The target is a DUF1462 domain-containing protein from Brochothrix: MKKNVDFFVYGATILCPSCVNMPSSKDTEEWLRAAIGRKFPDQLFSVTYIDIYSPPEDDIHLNMAHQIIEEDLFYPVVVVDNEILTEGQPRLKKVYRYMEDNGYTPVSRKKENVI

The starting binder is a nanobody of 118 residues: QVQLVESGGGLVQAGGSLRLSCAASRSTSPIFLMGWYRQAPGKQRELVADIDWVGDTEYADSVKGRFTIARDNAKNTAYLQMNSLKPEDTAVYYCNAALNPSLTNLLWGQGTQVTVSS

Modelled complex:
Amino acid sequence: MKKNVDFFVYGATILCPSCVNMPSSKDTEEWLRAAIGRKFPDQLFSVTYIDIYSPPEDDIHLNMAHQIIEEDLFYPVVVVDNEILTEGQPRLKKVYRYMEDNGYTPVSRKKENVI
Amino acid sequence: QVQLVESGGGLVQAGGSLRLSCAASRSTSPIFLMGWYRQAPGKQRELVADIDWVGDTEYADSVKGRFTIARDNAKNTAYLQMNSLKPEDTAVYYCNAALNPSLTNLLWGQGTQVTVSS
Repeated sequence: MKKNVDFFVYGATILCPSCVNMPSSKDTEEWLRAAIGRKFPDQLFSVTYIDIYSPPEDDIHLNMAHQIIEEDLFYPVVVVDNEILTEGQPRLKKVYRYMEDNGYTPVSRKKENVI
Repeated sequence: QVQLVESGGGLVQAGGSLRLSCAASRSTSPIFLMGWYRQAPGKQRELVADIDWVGDTEYADSVKGRFTIARDNAKNTAYLQMNSLKPEDTAVYYCNAALNPSLTNLLWGQGTQVTVSS
């Protein structure tokens, strides 16, 4: 039996200094949830957004939000098992590898039949 | 009212190269995924390559090492560089784009003919 994997995406309102049309930290959280769900169907997991300037009051999230601010880490920051997996723009291959290492079974990449 | 504007197809000899372009006009939101599918006569449409907004790519096995996809997020434009073309690459190439994070709001181009002669 595998453990359910719970990701936390820490972020804030983002303006990409050199980019136009880039997703926000909240968009990134939604994108990760959808991408993981598509790659690992019917397998429970979660992705939760945490605002680093208004974190939940529990010590774990407070400490991580403070670390991101104090160390000037690049958000969005993806955290799993209380460890930083990525900072800045996340890489799906790292996320998928983490899921596979935790017993999740990926599907082959196929889009639904179109047209 | 987002539209995909495709260009770059044509006729080329085997072993040659082509570069396809696909621009998403008038988008006011991020484009989360852009890519190409192709459809040869008598076959179903198949994925060729796609690239998400963070630059992660996927390729069909039949094109790995020969095709390269890239995107310019500031221009909402994707490019497909097709090298070492073979007659079996002959198809209509359709650009697509996902307009939402869950990749369920898909937009399709009208298609671009690529013909590779032997």

The site includes the target's helical residues Asp27, Trp31, Arg38, Leu92, Lys93 and Arg109, and loop stretches at Val20 to Pro23, Gln89 to Arg91, and Val114 to Ile115. Numbering runs sequentially along each chain, without an antibody scheme. Every structure and binding effect here comes from computation, not measurement. Mutations are always in the binder, and each mutant is compared with the parent sequence, the best design so far.

Problem: What does p.Ser102Asp do in CDR3?

Solution: The modelled interface is essentially unchanged. Like serine, aspartate only grazes the target's Ala34 and Arg38, so the added charge finds no steady salt bridge. The parent sequence stays.

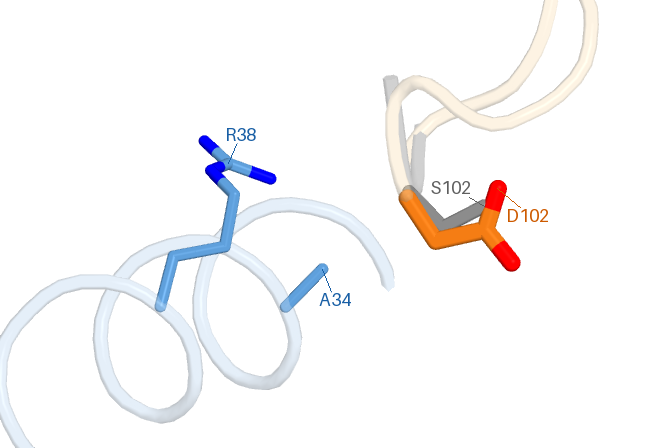
p.Ser102Asp beside target Ala34 and Arg38, with the old side chain gray, the new one orange and target residues blue. These views use one predicted model apiece and draw its polar contacts as dashes; the text goes by what most predictions agree on, which may be fewer bonds.

Problem: Does p.Leu103Gly, which removes a CDR3 side chain, matter?

Solution: It is predicted to be harmless, though it is not adopted. Leucine rests against the target's Arg38, whereas glycine makes no lasting contact. Leucine's contact apparently contributes little.

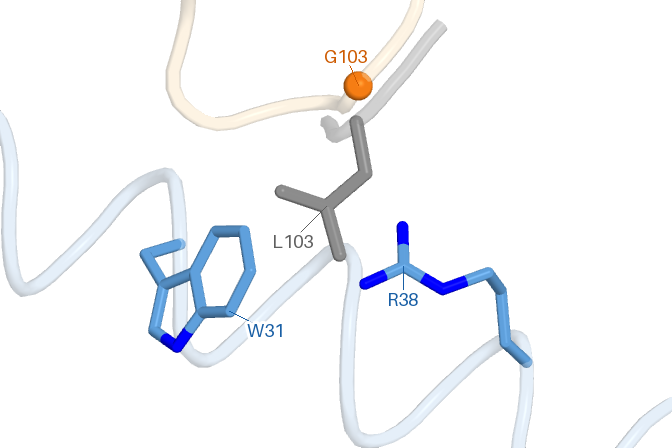
p.Leu103Gly with target Trp31 and Arg38.

Problem: How does p.Pro30Arg fare in CDR1?

Solution: The modelled interface deteriorates. Proline lies against the target's Asn21, Met22 and Pro23. Arginine keeps Asn21 and forms a salt bridge to target Asp27, but loses the other two. The new charge pair probably cannot repay the loss of a compact, rigid fit.

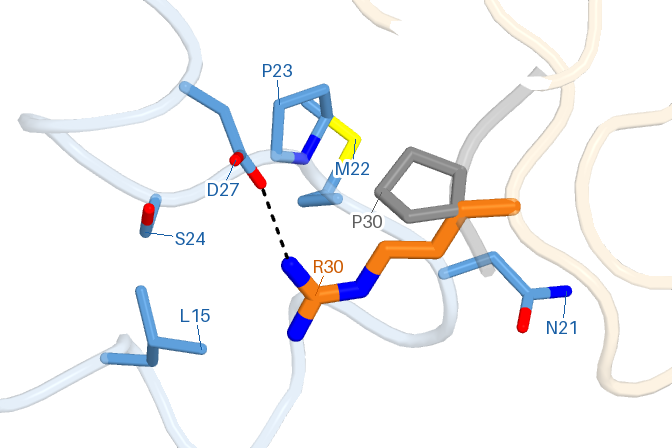
p.Pro30Arg with target Asn21, Met22, Pro23 and Asp27.

Problem: What follows from p.Phe32Tyr + p.Trp53Arg, in CDR1 and CDR2?

Solution: The mutant is far inferior by the score, and cannot be placed reliably on the target. In the parent sequence, Phe32 touches target Pro23, Asp27 and Trp31, while Trp53 spans target Met22, Pro23, Thr28, Trp31, Gln89 and Pro90. Putting a charge into that largely nonpolar patch is the likelier cause, though neither mutation is tested alone.

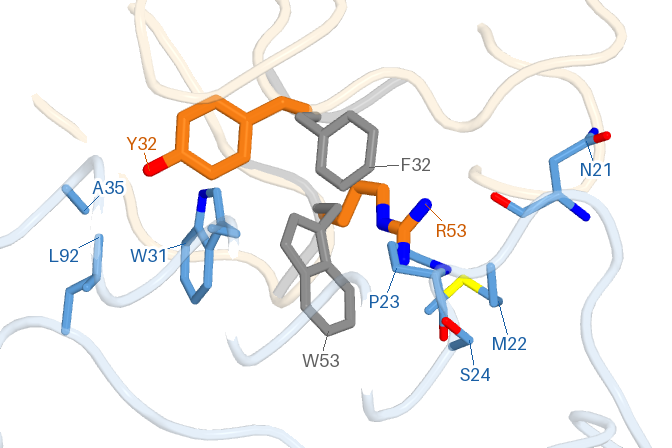
p.Phe32Tyr + p.Trp53Arg laid onto the parent's pose, with target Met22, Pro23 and Trp31.

Problem: What about p.Pro30Asp + p.Asp50Tyr + p.Leu103Gly, one in each CDR?

Solution: Binding is predicted to be much weaker, with no dependable pose. Gly103 is tolerated alone, so suspicion falls on the others. One removes the proline that fits target Asn21 to Pro23, and the other removes the acid paired with target Arg109.

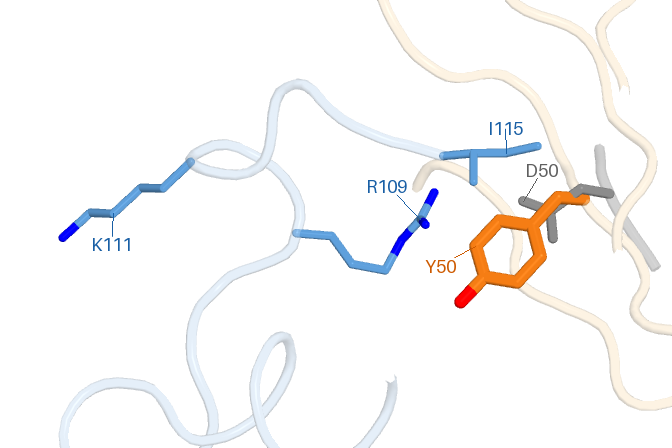
p.Asp50Tyr with target Arg109, Lys111 and Ile115.

Problem: What happens with p.Leu103Tyr?

Solution: The modelled interface improves, and this becomes the parent sequence. Tyrosine keeps leucine's contact with target Arg38 and also reaches target Trp31, both touching it and hydrogen bonding to it. A long aromatic side chain with a polar tip seems to suit the space between them, even though the binder's Phe32 loses contact with that tryptophan.

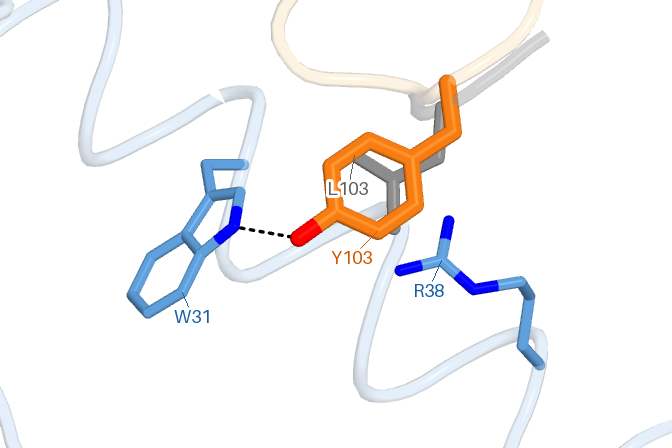
p.Leu103Tyr with target Trp31 and Arg38.

Problem: How does p.Asp52Trp + p.Asp56Leu + p.Ser102Asn, across CDR2 and CDR3, compare?

Solution: It is predicted to be very harmful, and its placement is uncertain. In the current parent, Asp52 touches target Trp31, Asp56 forms a salt bridge with target Arg91, and Ser102 has a backbone hydrogen bond to target Arg38. Leucine cannot keep the salt bridge and tryptophan may crowd the site, but the causes cannot be separated.

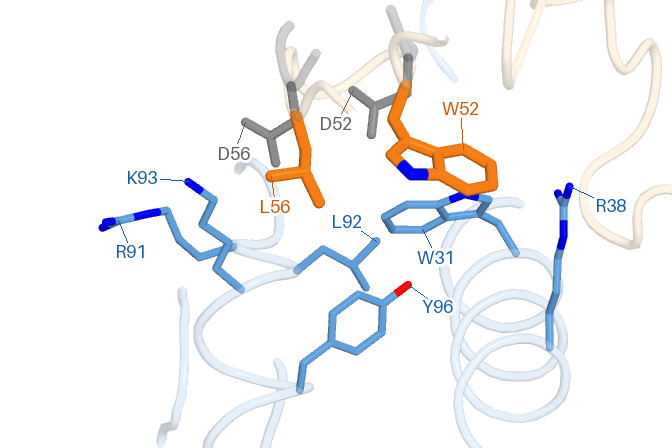
p.Asp52Trp + p.Asp56Leu with target Trp31, Arg91, Leu92 and Lys93.

Problem: What does p.Trp53Tyr + p.Val54His do to CDR2?

Solution: The modelled interface deteriorates sharply. Of tryptophan's six partners on the target, Tyr53 retains only Met22 and Pro23. His54 keeps valine's contacts with target Trp31 and Gln89, adding Pro90 and a backbone hydrogen bond to Gln89. These gains apparently do not make up for the reduced coverage at position 53, though histidine could also be part of the cost.

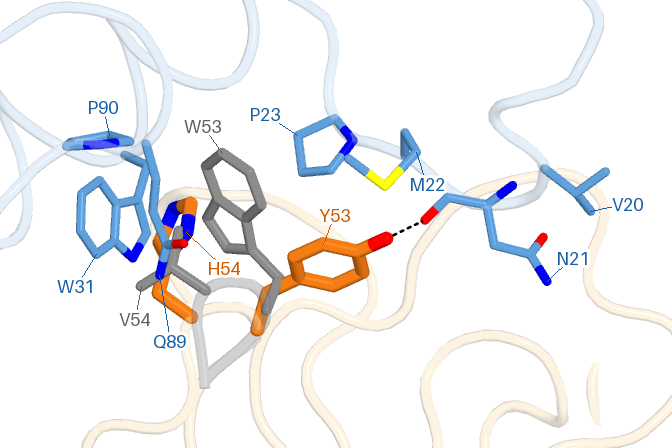
p.Trp53Tyr + p.Val54His with target Met22, Pro23, Trp31, Gln89 and Pro90.

Problem: What is the effect of p.Ser29Gly + p.Val54Thr + p.Tyr103Asn, spread over the three CDRs?

Solution: The score is about level, and the parent sequence stays. Position 29 still only brushes target Asn21. Thr54 loses target Gln89, and Asn103 gives up target Trp31 and scarcely reaches Arg38. The binder's Phe32 regains Trp31, but the contacts do not fully explain why these losses cost so little.

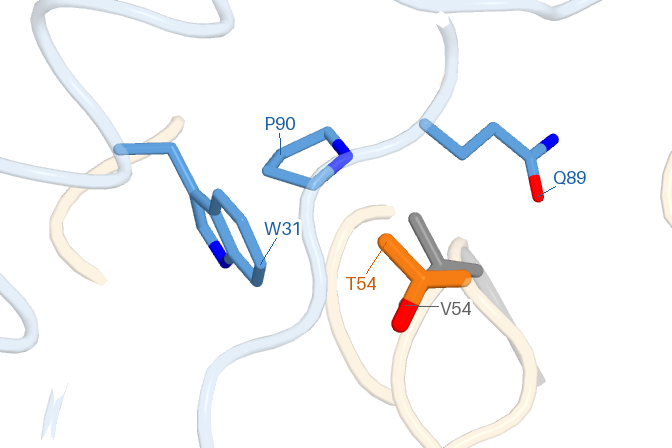
p.Val54Thr with target Trp31, Gln89 and Pro90.

Problem: What about p.Ser29Gly + p.Asn96Leu, in CDR1 and at the base of CDR3?

Solution: This mutant is predicted to bind more tightly, and both mutations are carried forward. Gly29 remains marginal at target Asn21. Leu96 meets target Val114, where asparagine had no steady partner, and the binder's Leu33, Tyr37 and Leu47 gain target Val114, Ile115 and Asn113 respectively. A more hydrophobic surface for the target's tail is a plausible explanation, although Leu96 is not tested alone.

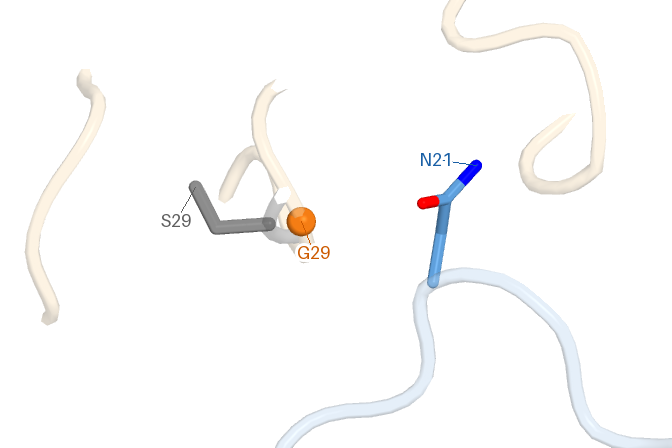
p.Ser29Gly with target Asn21.

Problem: How does p.Phe32Tyr + p.Asp52Asn + p.Asp56Glu fare across CDR1 and CDR2?

Solution: It is superior by the score and becomes the parent sequence. Tyr32 keeps target Pro23, picks up Trp31 and hydrogen bonds to Asp27. Asn52 touches target Trp31 as aspartate did. Asp56 only skimmed target Leu92 in the preceding parent, whereas the longer Glu56 lies along Arg91 and Leu92 and hydrogen bonds to the backbone of Leu92 and Lys93. The added hydrogen bonds probably help, but the credit belongs to the set.

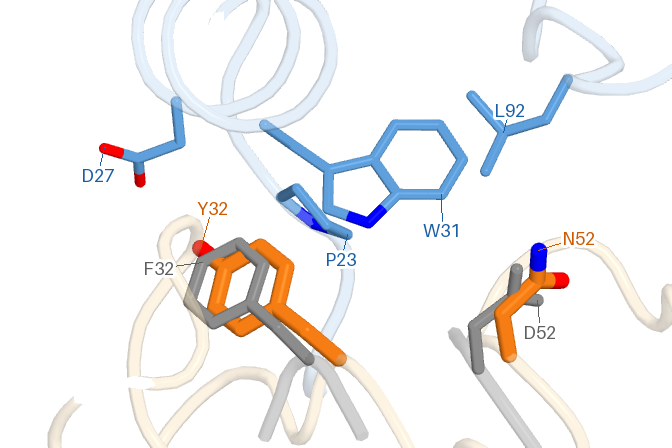
p.Phe32Tyr + p.Asp52Asn with target Pro23, Asp27, Trp31 and Leu92.

Problem: What comes of p.Leu33Gln + p.Glu56Arg + p.Leu106Arg, again one per CDR?

Solution: Binding is predicted to be far weaker, and no trustworthy pose emerges. Leu33 has no steady contact in this parent, but Leu106 touches target Ile115, and Glu56 sits by target Arg91 and Lys93. Reversing the charge beside those basic residues could cause repulsion, while Arg106 replaces a hydrophobic contact with a charge.

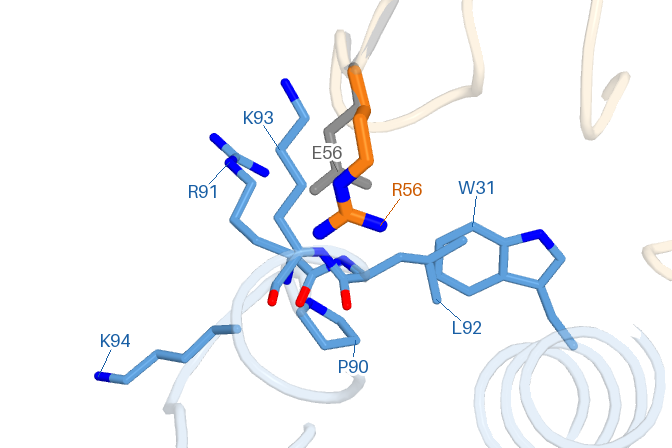
p.Glu56Arg laid onto the parent's pose, with target Arg91, Leu92 and Lys93.

Problem: What does p.Asp50Pro do in CDR2?

Solution: It is predicted to be severely harmful, leaving the binding position unresolved. Aspartate's salt bridge to target Arg109 is impossible for proline. Proline may also distort the binder's strand, so the loss need not reflect charge alone.

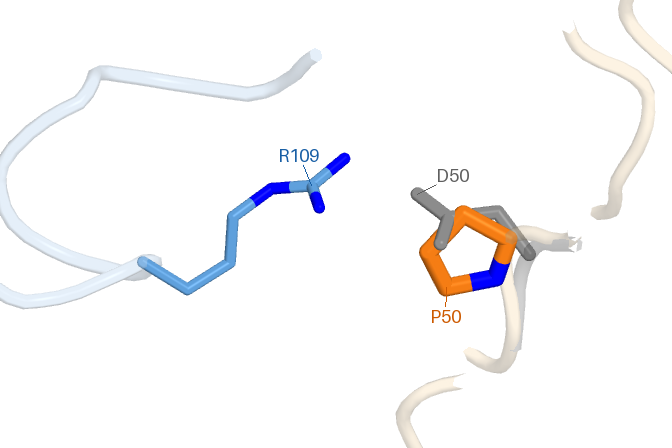
p.Asp50Pro laid onto the parent's pose, with target Arg109.

Problem: How does p.Trp53Phe compare?

Solution: The modelled interface holds roughly steady, and Trp53 is retained. Phenylalanine keeps target Met22, Pro23, Trp31 and Gln89, losing Thr28 and Pro90, while the binder's Tyr32 loses its hydrogen bond to target Asp27. A nonpolar ring covering the middle of this patch appears sufficient. The earlier Tyr53 covers less, but comes with His54 and a different parent.

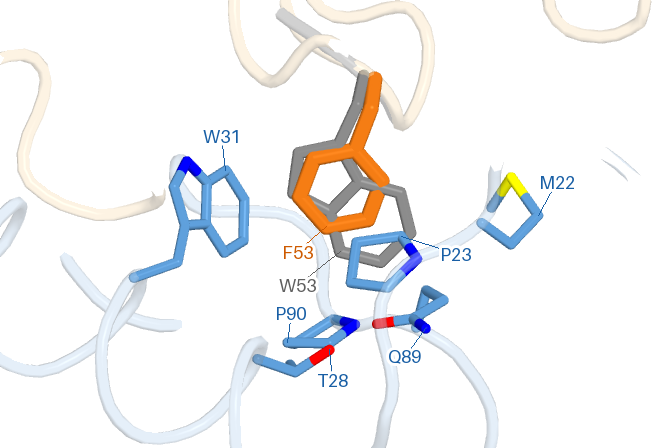
p.Trp53Phe with target Met22, Pro23, Thr28, Trp31, Gln89 and Pro90.

Problem: What happens with p.Pro30Gly?

Solution: The mutant is inferior by the score. Glycine loses target Met22 and Pro23 and hardly reaches Asn21. New contacts elsewhere, with target Arg109, Lys111 and Val114, do not compensate. As with arginine, the result suggests that proline's shape, and perhaps its stiffening of CDR1, matters.

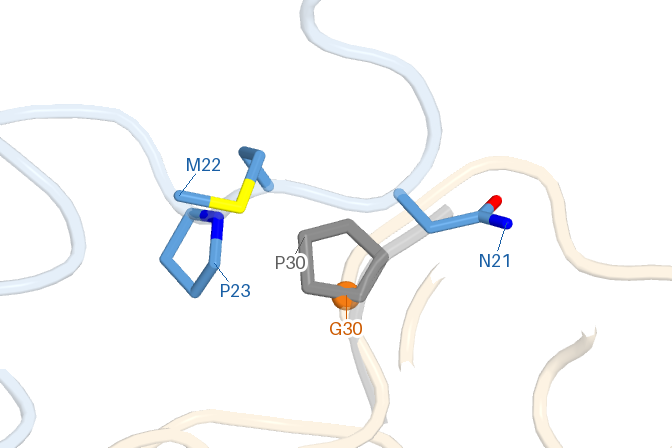
p.Pro30Gly with target Asn21, Met22 and Pro23.

Problem: What is the effect of p.Trp53Thr + p.Glu56Gln in CDR2?

Solution: The modelled interface deteriorates greatly, and the pose becomes unreliable. Threonine is probably too small to cover the patch around target Met22, Pro23 and Trp31. Glutamine keeps glutamate's length but lacks its charge beside target Arg91 to Lys93. Either change, or both, could be responsible.

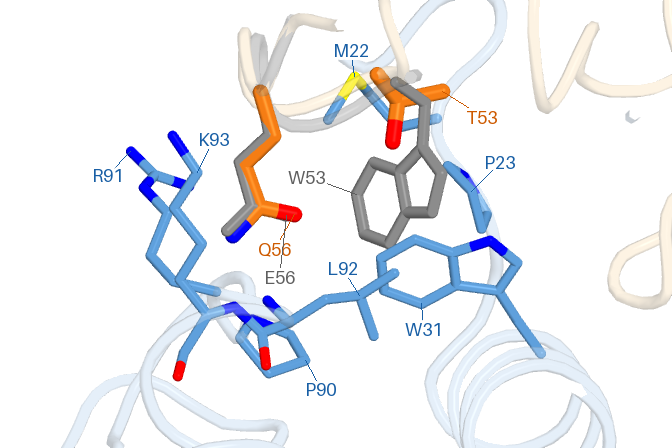
p.Trp53Thr + p.Glu56Gln laid onto the parent's pose, with target Met22, Pro23, Trp31, Arg91 and Leu92.

Problem: What about p.Glu56Ser + p.Thr57Ser + p.Tyr103Phe, in CDR2 and CDR3?

Solution: This mutant is predicted to bind much more weakly. Ser56 loses all of glutamate's contacts, and Ser57 loses a faint touch on target Lys93. Phe103 keeps target Arg38 but, lacking the hydroxyl, no longer hydrogen bonds to Trp31 or touches it. Since an earlier mutant tolerates losing Tyr103, position 56 is the stronger suspect, though unproven.

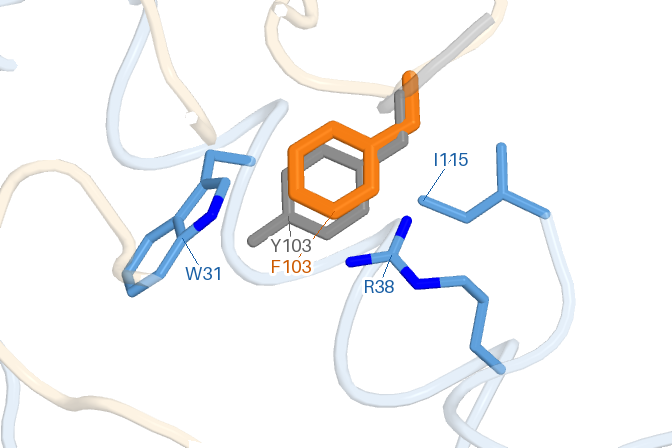
p.Tyr103Phe with target Trp31, Arg38 and Ile115.

Problem: How does p.Gly29Asn + p.Tyr103Asp + p.Leu106Trp, in CDR1 and CDR3, fare?

Solution: It is far inferior by the score. Asn29 and Asp103 make no lasting contact, and Trp106 trades target Ile115 for a glancing touch on Arg38. The binder shifts, its Tyr32 losing target Pro23 and Asp27 and its Asn52 losing Trp31. The bulkier residue at 106 or the lost ring at 103 may drive this movement.

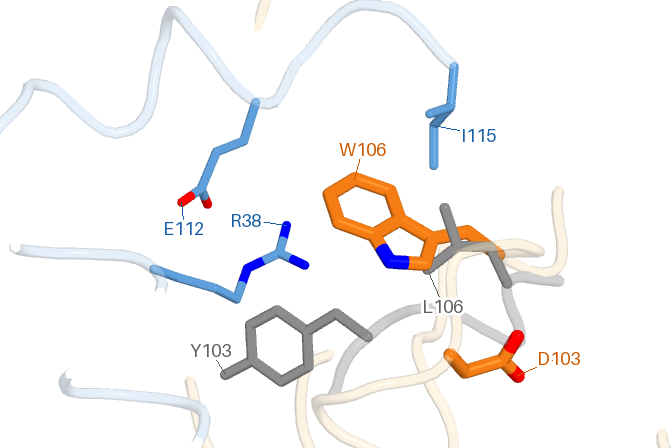
p.Tyr103Asp + p.Leu106Trp, with the old binder laid onto the new pose, beside target Arg38, Glu112 and Ile115.

The best design overall carries p.Ser29Gly + p.Phe32Tyr + p.Asp52Asn + p.Asp56Glu + p.Asn96Leu + p.Leu103Tyr. It is far superior to the start by the score, and its interface is predicted with confidence.

Its sequence is: QVQLVESGGGLVQAGGSLRLSCAASRSTGPIYLMGWYRQAPGKQRELVADINWVGETEYADSVKGRFTIARDNAKNTAYLQMNSLKPEDTAVYYCLAALNPSYTNLLWGQGTQVTVSS

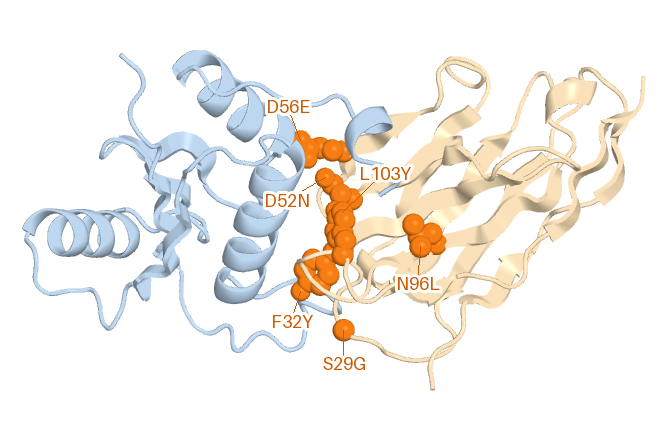
The whole final complex, with the target pale blue, the binder pale orange and the side chains that differ from the start as orange spheres.

The predictions favor a binder that surrounds the target's Trp31 and covers the neighboring Met22 and Pro23. That calls for proline at binder position 30 and a largely nonpolar aromatic ring, tryptophan or phenylalanine, at 53, with modest side chains such as Asn52 and Val54 alongside. Tyrosines at 32 and 103 add ring contacts and hydrogen bonds to target Asp27 and Trp31 respectively, although only Tyr103 is shown to help on its own.

On the basic side of the site, the predictions favor binder acids: Asp50 for target Arg109, and Glu56 to reach the backbone of target Leu92 and Lys93. Leucines at binder positions 96 and 106 appear to suit the target's hydrophobic tail, though only Leu106 keeps a steady contact in the final model. The changes to avoid are replacing Pro30, putting a small or charged residue at 53, and removing the acid at 50 or 56, bearing in mind that much of this evidence comes from combined mutations.